The target was the phenylpropionate dioxygenase ferredoxin subunit from Pseudonocardia.

Target sequence: MSDQDDERWTTAGRVGDLAEGEAVLVTSPGCPARALFLAGGDYFALDDVCSHGKSSLSEGFVEGTAVECVLHGALFDLRTGKALTMPATVPMTTYPVRVSDGEILVRDRPHEN

Starting minibinder: PRRYHFTREERGLARLAYMYDEQLEEGGEPDYDEIALTLLSYAPDFRGEEIEALRNADALRELAEELRRKLRELRRRYPEEVERVIRRLRQ

Backbone model:
């Protein structure tokens, strides 16, 4: 018997607040900082601290469906978190996103590998 | 009201030029390791031997001067976009 009462979702704002290619920082007690992106008309959520360096991905540049870290330009796929360019090799953790009643919600528990 | 946004290549050029310009203004030497990491990300067509050749200070300065010239042209045409990119690089 399992209990799912730790399925928490954190608001990332409302639909319409974010333009294509923009990102916003998502913070919640007990969770690492995360970044929510609007790219290709879809929302994606990743850990905010770049796995390659200690840089904020929410400050990065969206390139198609990828995000470029500002430190050395490491590129990560927004859908999968995979590192797309050298020197980064460690993928970013990703999080489920849903829209409910115009509110953008990021699940606190990441996608399972 | 379309705003020009730098391509990934243009951002890489701006970052490299900015790093060199700031370090040279301070009287320091360019950080080869930081530059190599940046080139690996932004310019996948650079061969390892080309990157290794930049350990020579004159070669590194020549690349930096070329990048600065390109950045000056972009700054003249798109001053707001250059400022947007440079501000984020300053973190």
């Amino acid at each position: 018997m399992s209990d799912q009462d730790d399925e928490r979702w954190t608001t990332a704002g409302r639909v319409g607040d974010l333009a294509e290619g923009e990102a916003v920082l998502v913070t919640s007690p007990g969770c690492p900082a995360r970044a929510l992106f609007l790219a290709g008309g879809d929302y994606f959520a990743l850990d905010d601290v770049c796995s390659h360096g200690k840089s904020s991905l929410s400050e990065g540049f969206v390139e198609g469906t990828a995000v470029e870290c500002v430190l050395h330009g490491a590129l990560f796929d927004l859908r999968t978190g995979k590192a797309l360019t050298m020197p980064a090799t460690v993928p970013m953790t990703t999080y489920p996103v849903r829209v409910s009643d115009g509110e953008i919600l990021v699940r606190d528990r990441p996608h399972e590998n | 009201p379309r705003r020009y946004h730098f391509t990934r290549e243009e951002r890489g050029l701006a970052r490299l030029a900015y790093m060199y310009d700031e370090q040279l203004e301070e009287g320091g030497e360019p950080d080869y390791d930081e530059i190599a990491l940046t080139l690996l990300s932004y310019a996948p067509d650079f061969r390892g031997e080309e990157i290794e050749a930049l350990r020579n200070a004159d070669a590194l300065r020549e690349l930096a001067e070329e990048l600065r010239r390109k950045l000056r042209e972009l700054r003249r045409r798109y001053p707001e976009e250059v400022e947007r990119v440079i501000r984020r690089l300053r973190q």

All structures and binding outcomes were predicted by computation, and none was measured.

The first trial made A14M+T38V+L40Y in the binder. A14 had no stable target contact, while T38 grazed target H72 and L40 target M86. The variant came out ahead in the prediction and was carried forward. V38 packed against H72 and Y40 brushed target M86 and P87, although binder R84 left target F61. Exchanging threonine's hydroxyl for a methyl may have suited the histidine ring, but no replacement was tested alone.

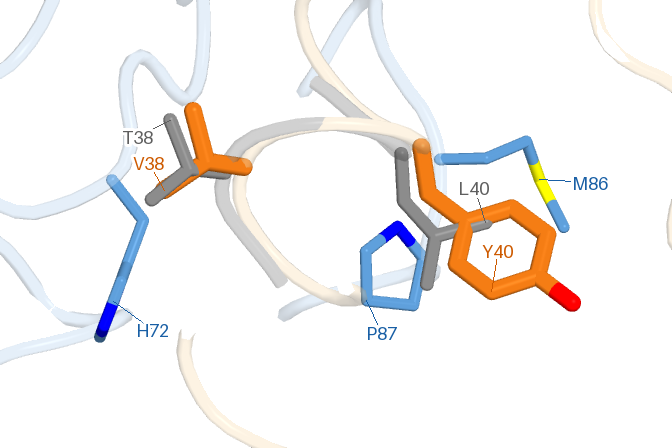
T38V+L40Y beside target H72, M86 and P87, with old side chains gray, new ones orange and target residues blue. In every panel, a dashed line is a polar contact in that particular model; the text counts only contacts that most of the models share.

In E34R+Y40A+L89E, E34 had hydrogen-bonded to target H72, while Y40 had brushed target M86 and P87, and L89 target V70. This was a far poorer predicted binder and was discarded. It could not be placed reliably, perhaps because arginine cannot accept a hydrogen bond as glutamate does.

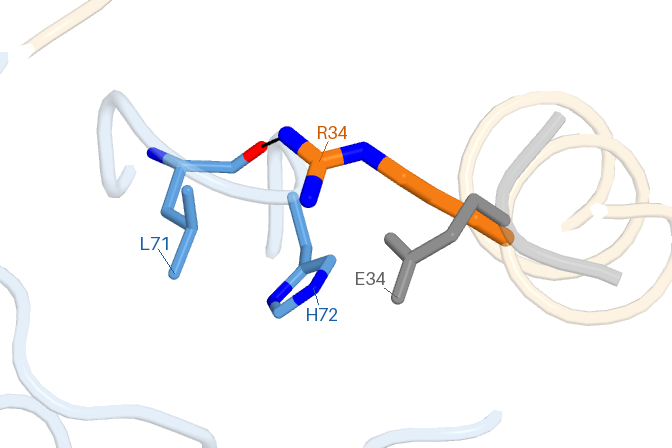
E34R beside target L71 and H72.

Y20L+L89F replaced a tyrosine without lasting target contact and the leucine that grazed target V70. It outperformed its parent in silico, becoming the best design so far. F89 lay against target F61 and L20 found no partner, while binder R15 stopped packing against target L71. A larger aromatic side chain plausibly covered this hydrophobic patch better.

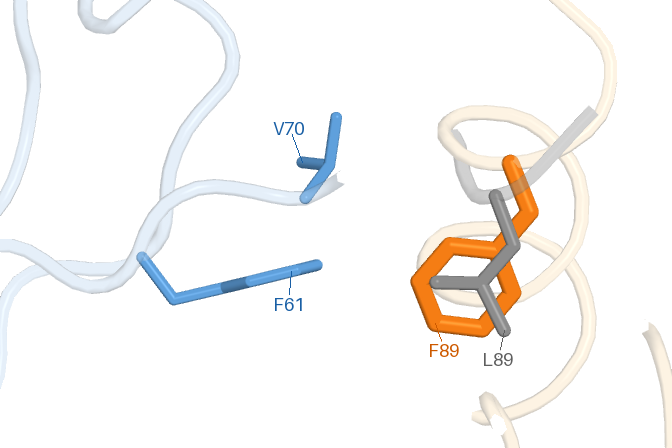
L89F beside target F61 and V70.

Next came L37T+Y42K. L37 had rested on target H72 and P87, and Y42 on target E68 and G73, with a hydrogen bond to E68. The pair was predicted to be strongly deleterious and was dropped. No dependable complex emerged, suggesting that lysine's possible attraction to E68 did not repay the lost nonpolar and aromatic surface.

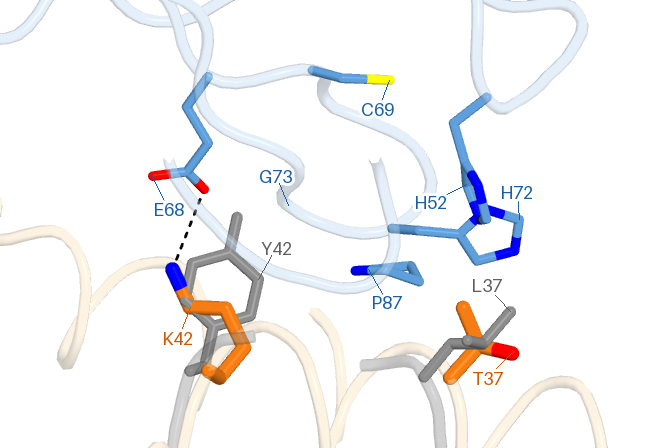
L37T+Y42K beside target H52, E68, H72, G73 and P87.

Of the residues changed in L39A+V85M+Q91R, only V85 had a consistent partner, target F61. The result was a better predicted binder, and all three replacements were kept. M85 still met F61, R91 skimmed target L71, and A39 made no stable contact. Binder R15 gained a salt bridge to target E68 and traded its hydrogen bond to the L71 backbone for packing. Packing against E68 passed from binder R11 to R8, and binder S41 lost its bond to the target H72 backbone. The benefit may have come from this wider rearrangement.

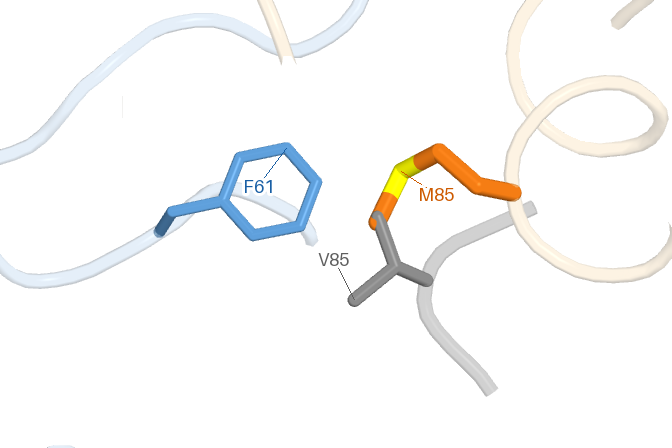
V85M beside target F61.

The sixth trial was R15S+S41V+M85F. R15 had paired with target E68, hydrogen-bonded to the V70 backbone and lain along L71, H72 and G73; S41 had touched target G73, and M85 target F61. The variant fell far behind in the prediction and was set aside. Its placement was uncertain, but serine was probably too short to reproduce arginine's contacts, and valine may have crowded G73.

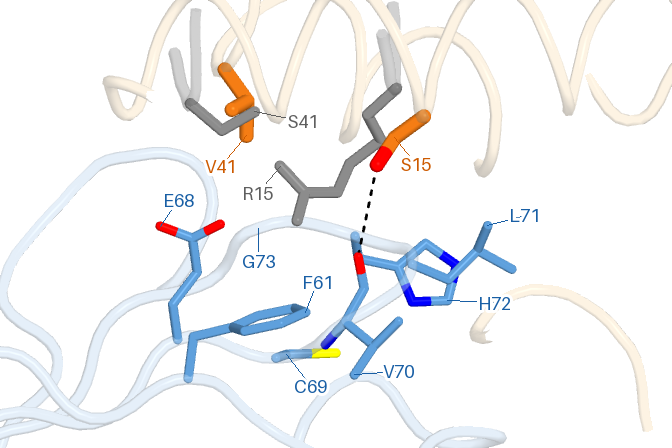
R15S+S41V beside target E68, V70, L71, H72 and G73.

A39L+Y40A+F89L reversed two earlier replacements and removed the Y40 ring, which by then packed against target M86 and P87. F89 had shifted onto target V70, and A39 had no partner. This design underperformed in silico and was not kept. A40 only grazed M86, L89 met target F61, and L39 stayed out of contact. Reduced cover of the nonpolar M86 and P87 was a likely cost.

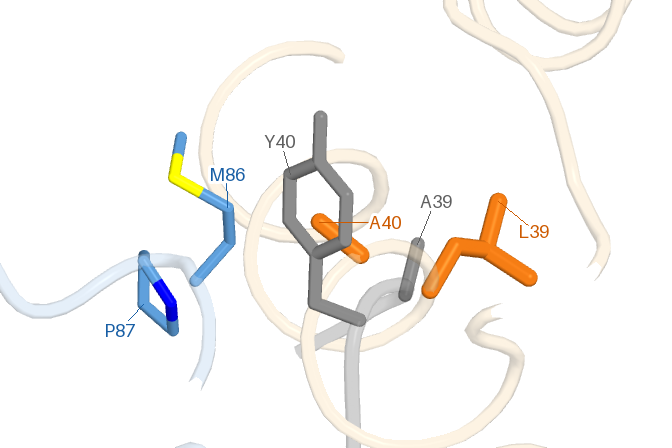
A39L+Y40A beside target M86 and P87.

R15Y+Y40H+R88Y altered the arginine spanning target E68 to G73, the tyrosine on target M86 and P87, and R88, which lay on target F61 and hydrogen-bonded to the E59 backbone. A much poorer predicted binder resulted and was rejected. No convincing arrangement was found; tyrosine presumably lacked the charge and flexible reach of the arginines.

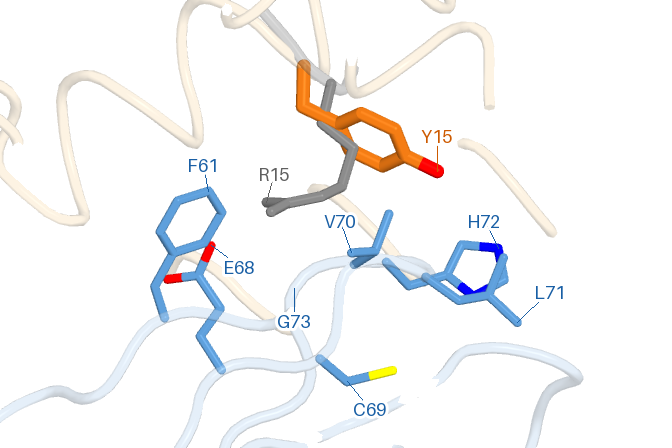
R15Y beside target E68, V70, L71, H72 and G73.

Before R8K+Y40L+N56D, R8 had packed against target E68 and L75, formed a salt bridge with E68 and hydrogen-bonded to the G73 backbone. Y40 had covered target M86 and P87, and N56 had no partner. The combination came out far behind in the prediction and was abandoned. K8 kept only the G73 bond, whereas L40 retained both packing partners and D56 gained none. Positive charge alone therefore seemed insufficient at position 8, where arginine's broad guanidinium group can serve several partners at once.

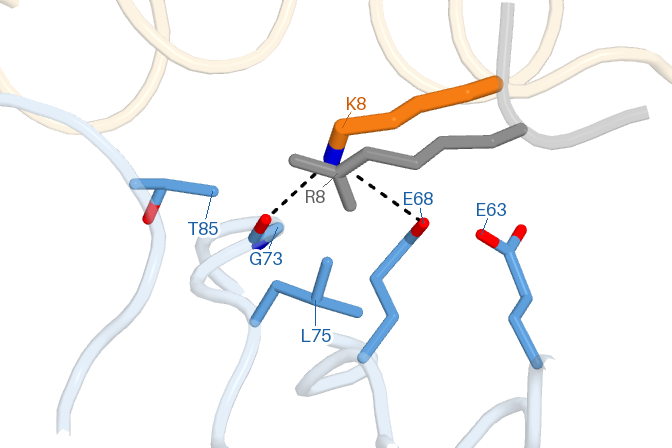
R8K beside target E68, G73 and L75.

R11L+R15V+E34Q involved R11, which lay on target F61 and formed salt bridges with E63 and E68, along with R15, also paired with E68, and E34, bonded to target H72. It was predicted to be highly deleterious and went no further. The complex was poorly defined, plausibly because two positive charges facing the target's glutamates were gone.

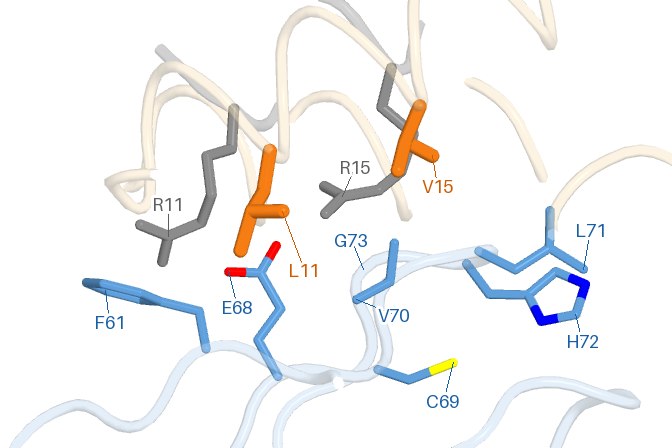
R11L+R15V beside target F61, E68, V70 and L71.

All three residues replaced in R11N+M85I+R88I had touched target F61. The variant greatly underperformed the best design so far in silico. Without a trustworthy structure the cause was unclear, though isoleucine's side chain could not have supplied R88's hydrogen bond to target E59.

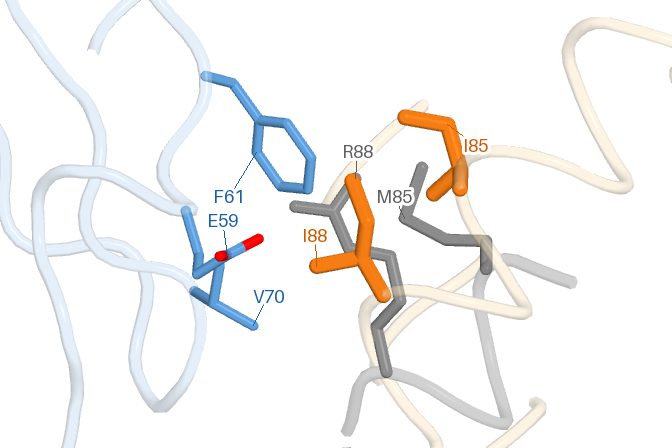
M85I+R88I beside target E59, F61 and V70.

R11A+R88A changed just the two arginines on target F61. This too was a far poorer predicted binder and was discarded. No reliable binding mode remained, implying that at least one arginine mattered, through its polar bonds or its packing against the ring.

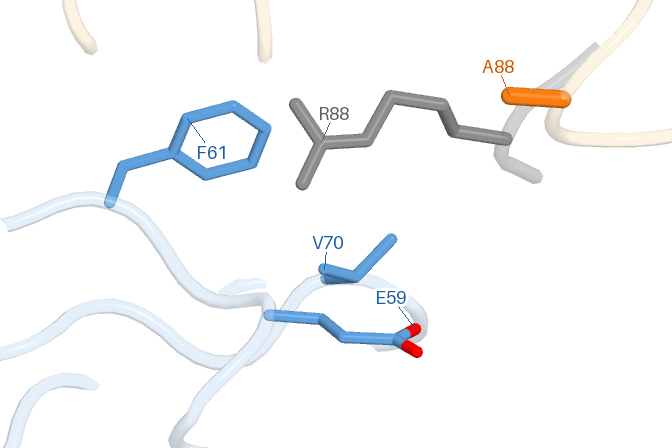
R88A, overlaid on the earlier design's pose, beside target E59, F61 and V70.

In R8N+E34N+Y40L, the old residues had respectively engaged target E68, G73 and L75; H72; and M86 and P87. The prediction put the variant far behind, and it was dropped. Its contacts could not be assigned, but short, neutral asparagines probably failed to reach the partners of R8 and E34.

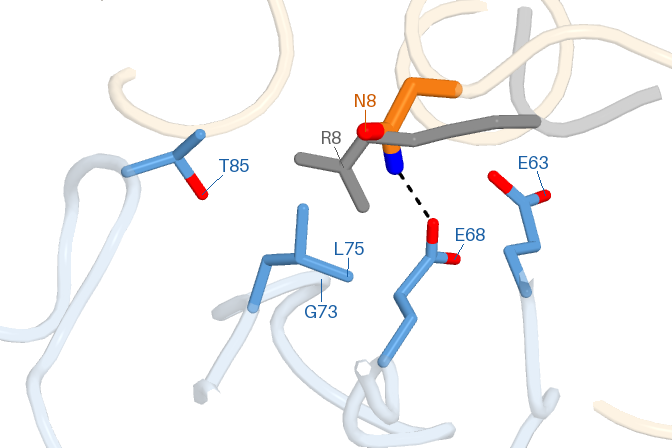
R8N beside target E68, G73 and L75.

Y4R+L24I+F46L changed two loop residues and one in the first helix, none in steady contact with the target. The set was predicted to be beneficial and gave the new best design so far. The new residues made no lasting target contacts either, so the contacts did not explain the gain.

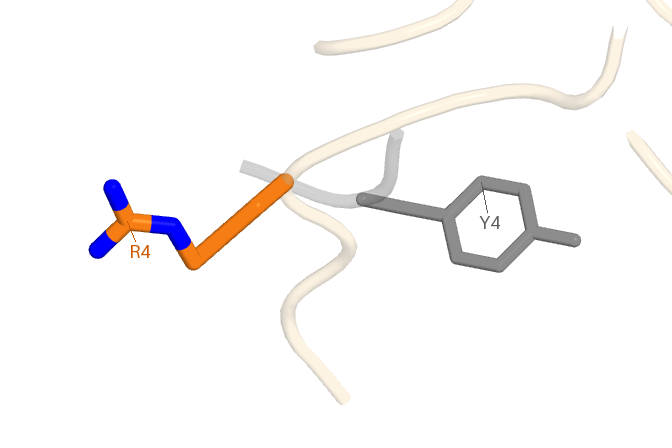
Y4R, with no target residue near enough to be drawn.

R15F+E34Y+Y40R replaced the arginine stretching from target E68 to G73, the glutamate on target H72 and the tyrosine on target M86 and P87. It underperformed severely in silico and was rejected. No credible complex formed, possibly because rigid rings could not reproduce the polar bonds of R15 and E34.

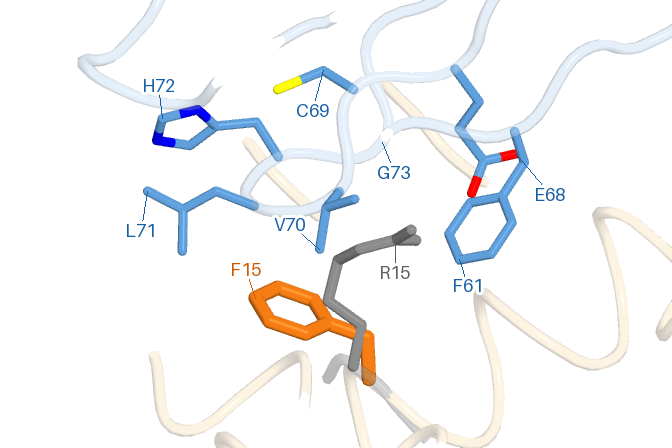
R15F beside target E68, V70, L71, H72 and G73.

For R8L+L37S+Y40L, the prior target contacts were those of R8 with E68, G73 and L75, L37 with H52, H72 and P87, and Y40 with M86 and P87. The variant was a much poorer predicted binder and was not retained. L8 packed against target E63, E68 and L75 but made no polar bonds. S37 hydrogen-bonded to H52 and kept P87 but lost H72, and L40 held only M86. The new contacts apparently did not offset the lost salt bridge and packing.

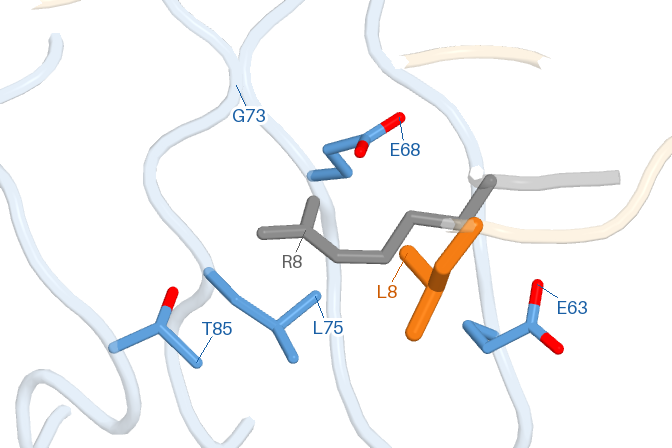
R8L beside target E63, E68, G73 and L75.

R8P+R11F+Y40N exchanged two arginines paired with target E68 and the tyrosine over target M86 and P87. Predicted to be strongly deleterious, it was set aside. Its position on the target was unresolved; besides the loss of charge, proline may have distorted the first helix.

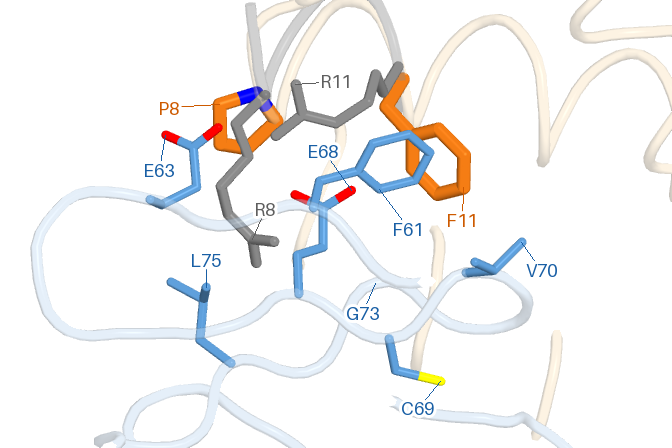
R8P+R11F, overlaid on the earlier design's pose, beside target F61, E63, E68 and L75.

Both arginines in R8M+R15Q had bonded to target E68 and to the target backbone. The variant came out far behind in the prediction and was discarded. It had no well-defined placement, suggesting that long but neutral side chains could not stand in for both.

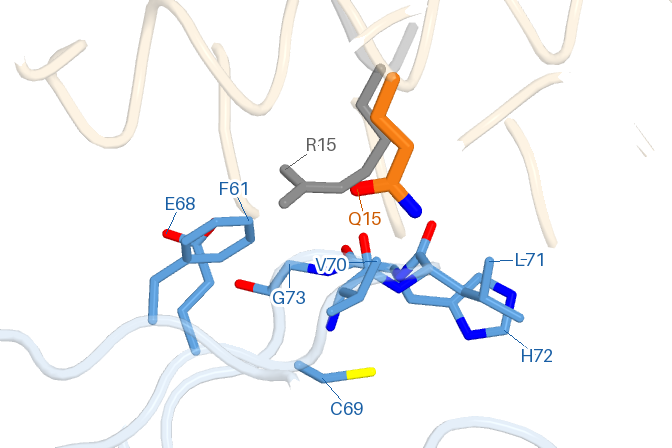
R15Q, overlaid on the earlier design's pose, beside target E68, V70, L71 and G73.

The best design overall came from the fourteenth trial and carried Y4R+A14M+Y20L+L24I+T38V+L39A+L40Y+F46L+V85M+L89F+Q91R. It was a far better predicted binder than the starting design, with a confidently modelled interface.

Final sequence: PRRRHFTREERGLMRLAYMLDEQIEEGGEPDYDEIALVAYSYAPDLRGEEIEALRNADALRELAEELRRKLRELRRRYPEEVERMIRRFRR

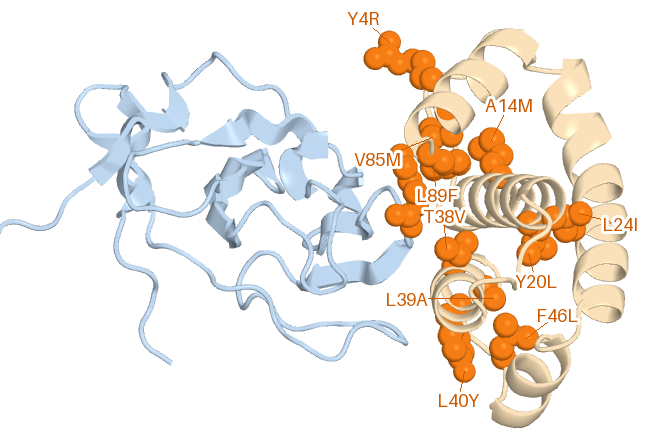
The final complex, with the target pale blue, the binder pale orange and side chains that differ from the start as orange spheres.

The predictions favored arginines at binder positions 8, 11 and 15, meeting target E63, E68 and the backbone of V70 and G73. In the second helix, they favored a hydrogen-bonding glutamate at 34 and nonpolar residues at 37 and 38 around target H72, tyrosine at 40 over target M86 and P87, and a small serine at 41 against target G73. In the fifth helix, hydrophobic M85 and F89 covered target F61 and V70, while R88 reached the target E59 backbone. The changes to avoid were replacing these arginines or E34, making position 37 small and polar, and removing the rings at 40 or 42, although each was tested only alongside other replacements.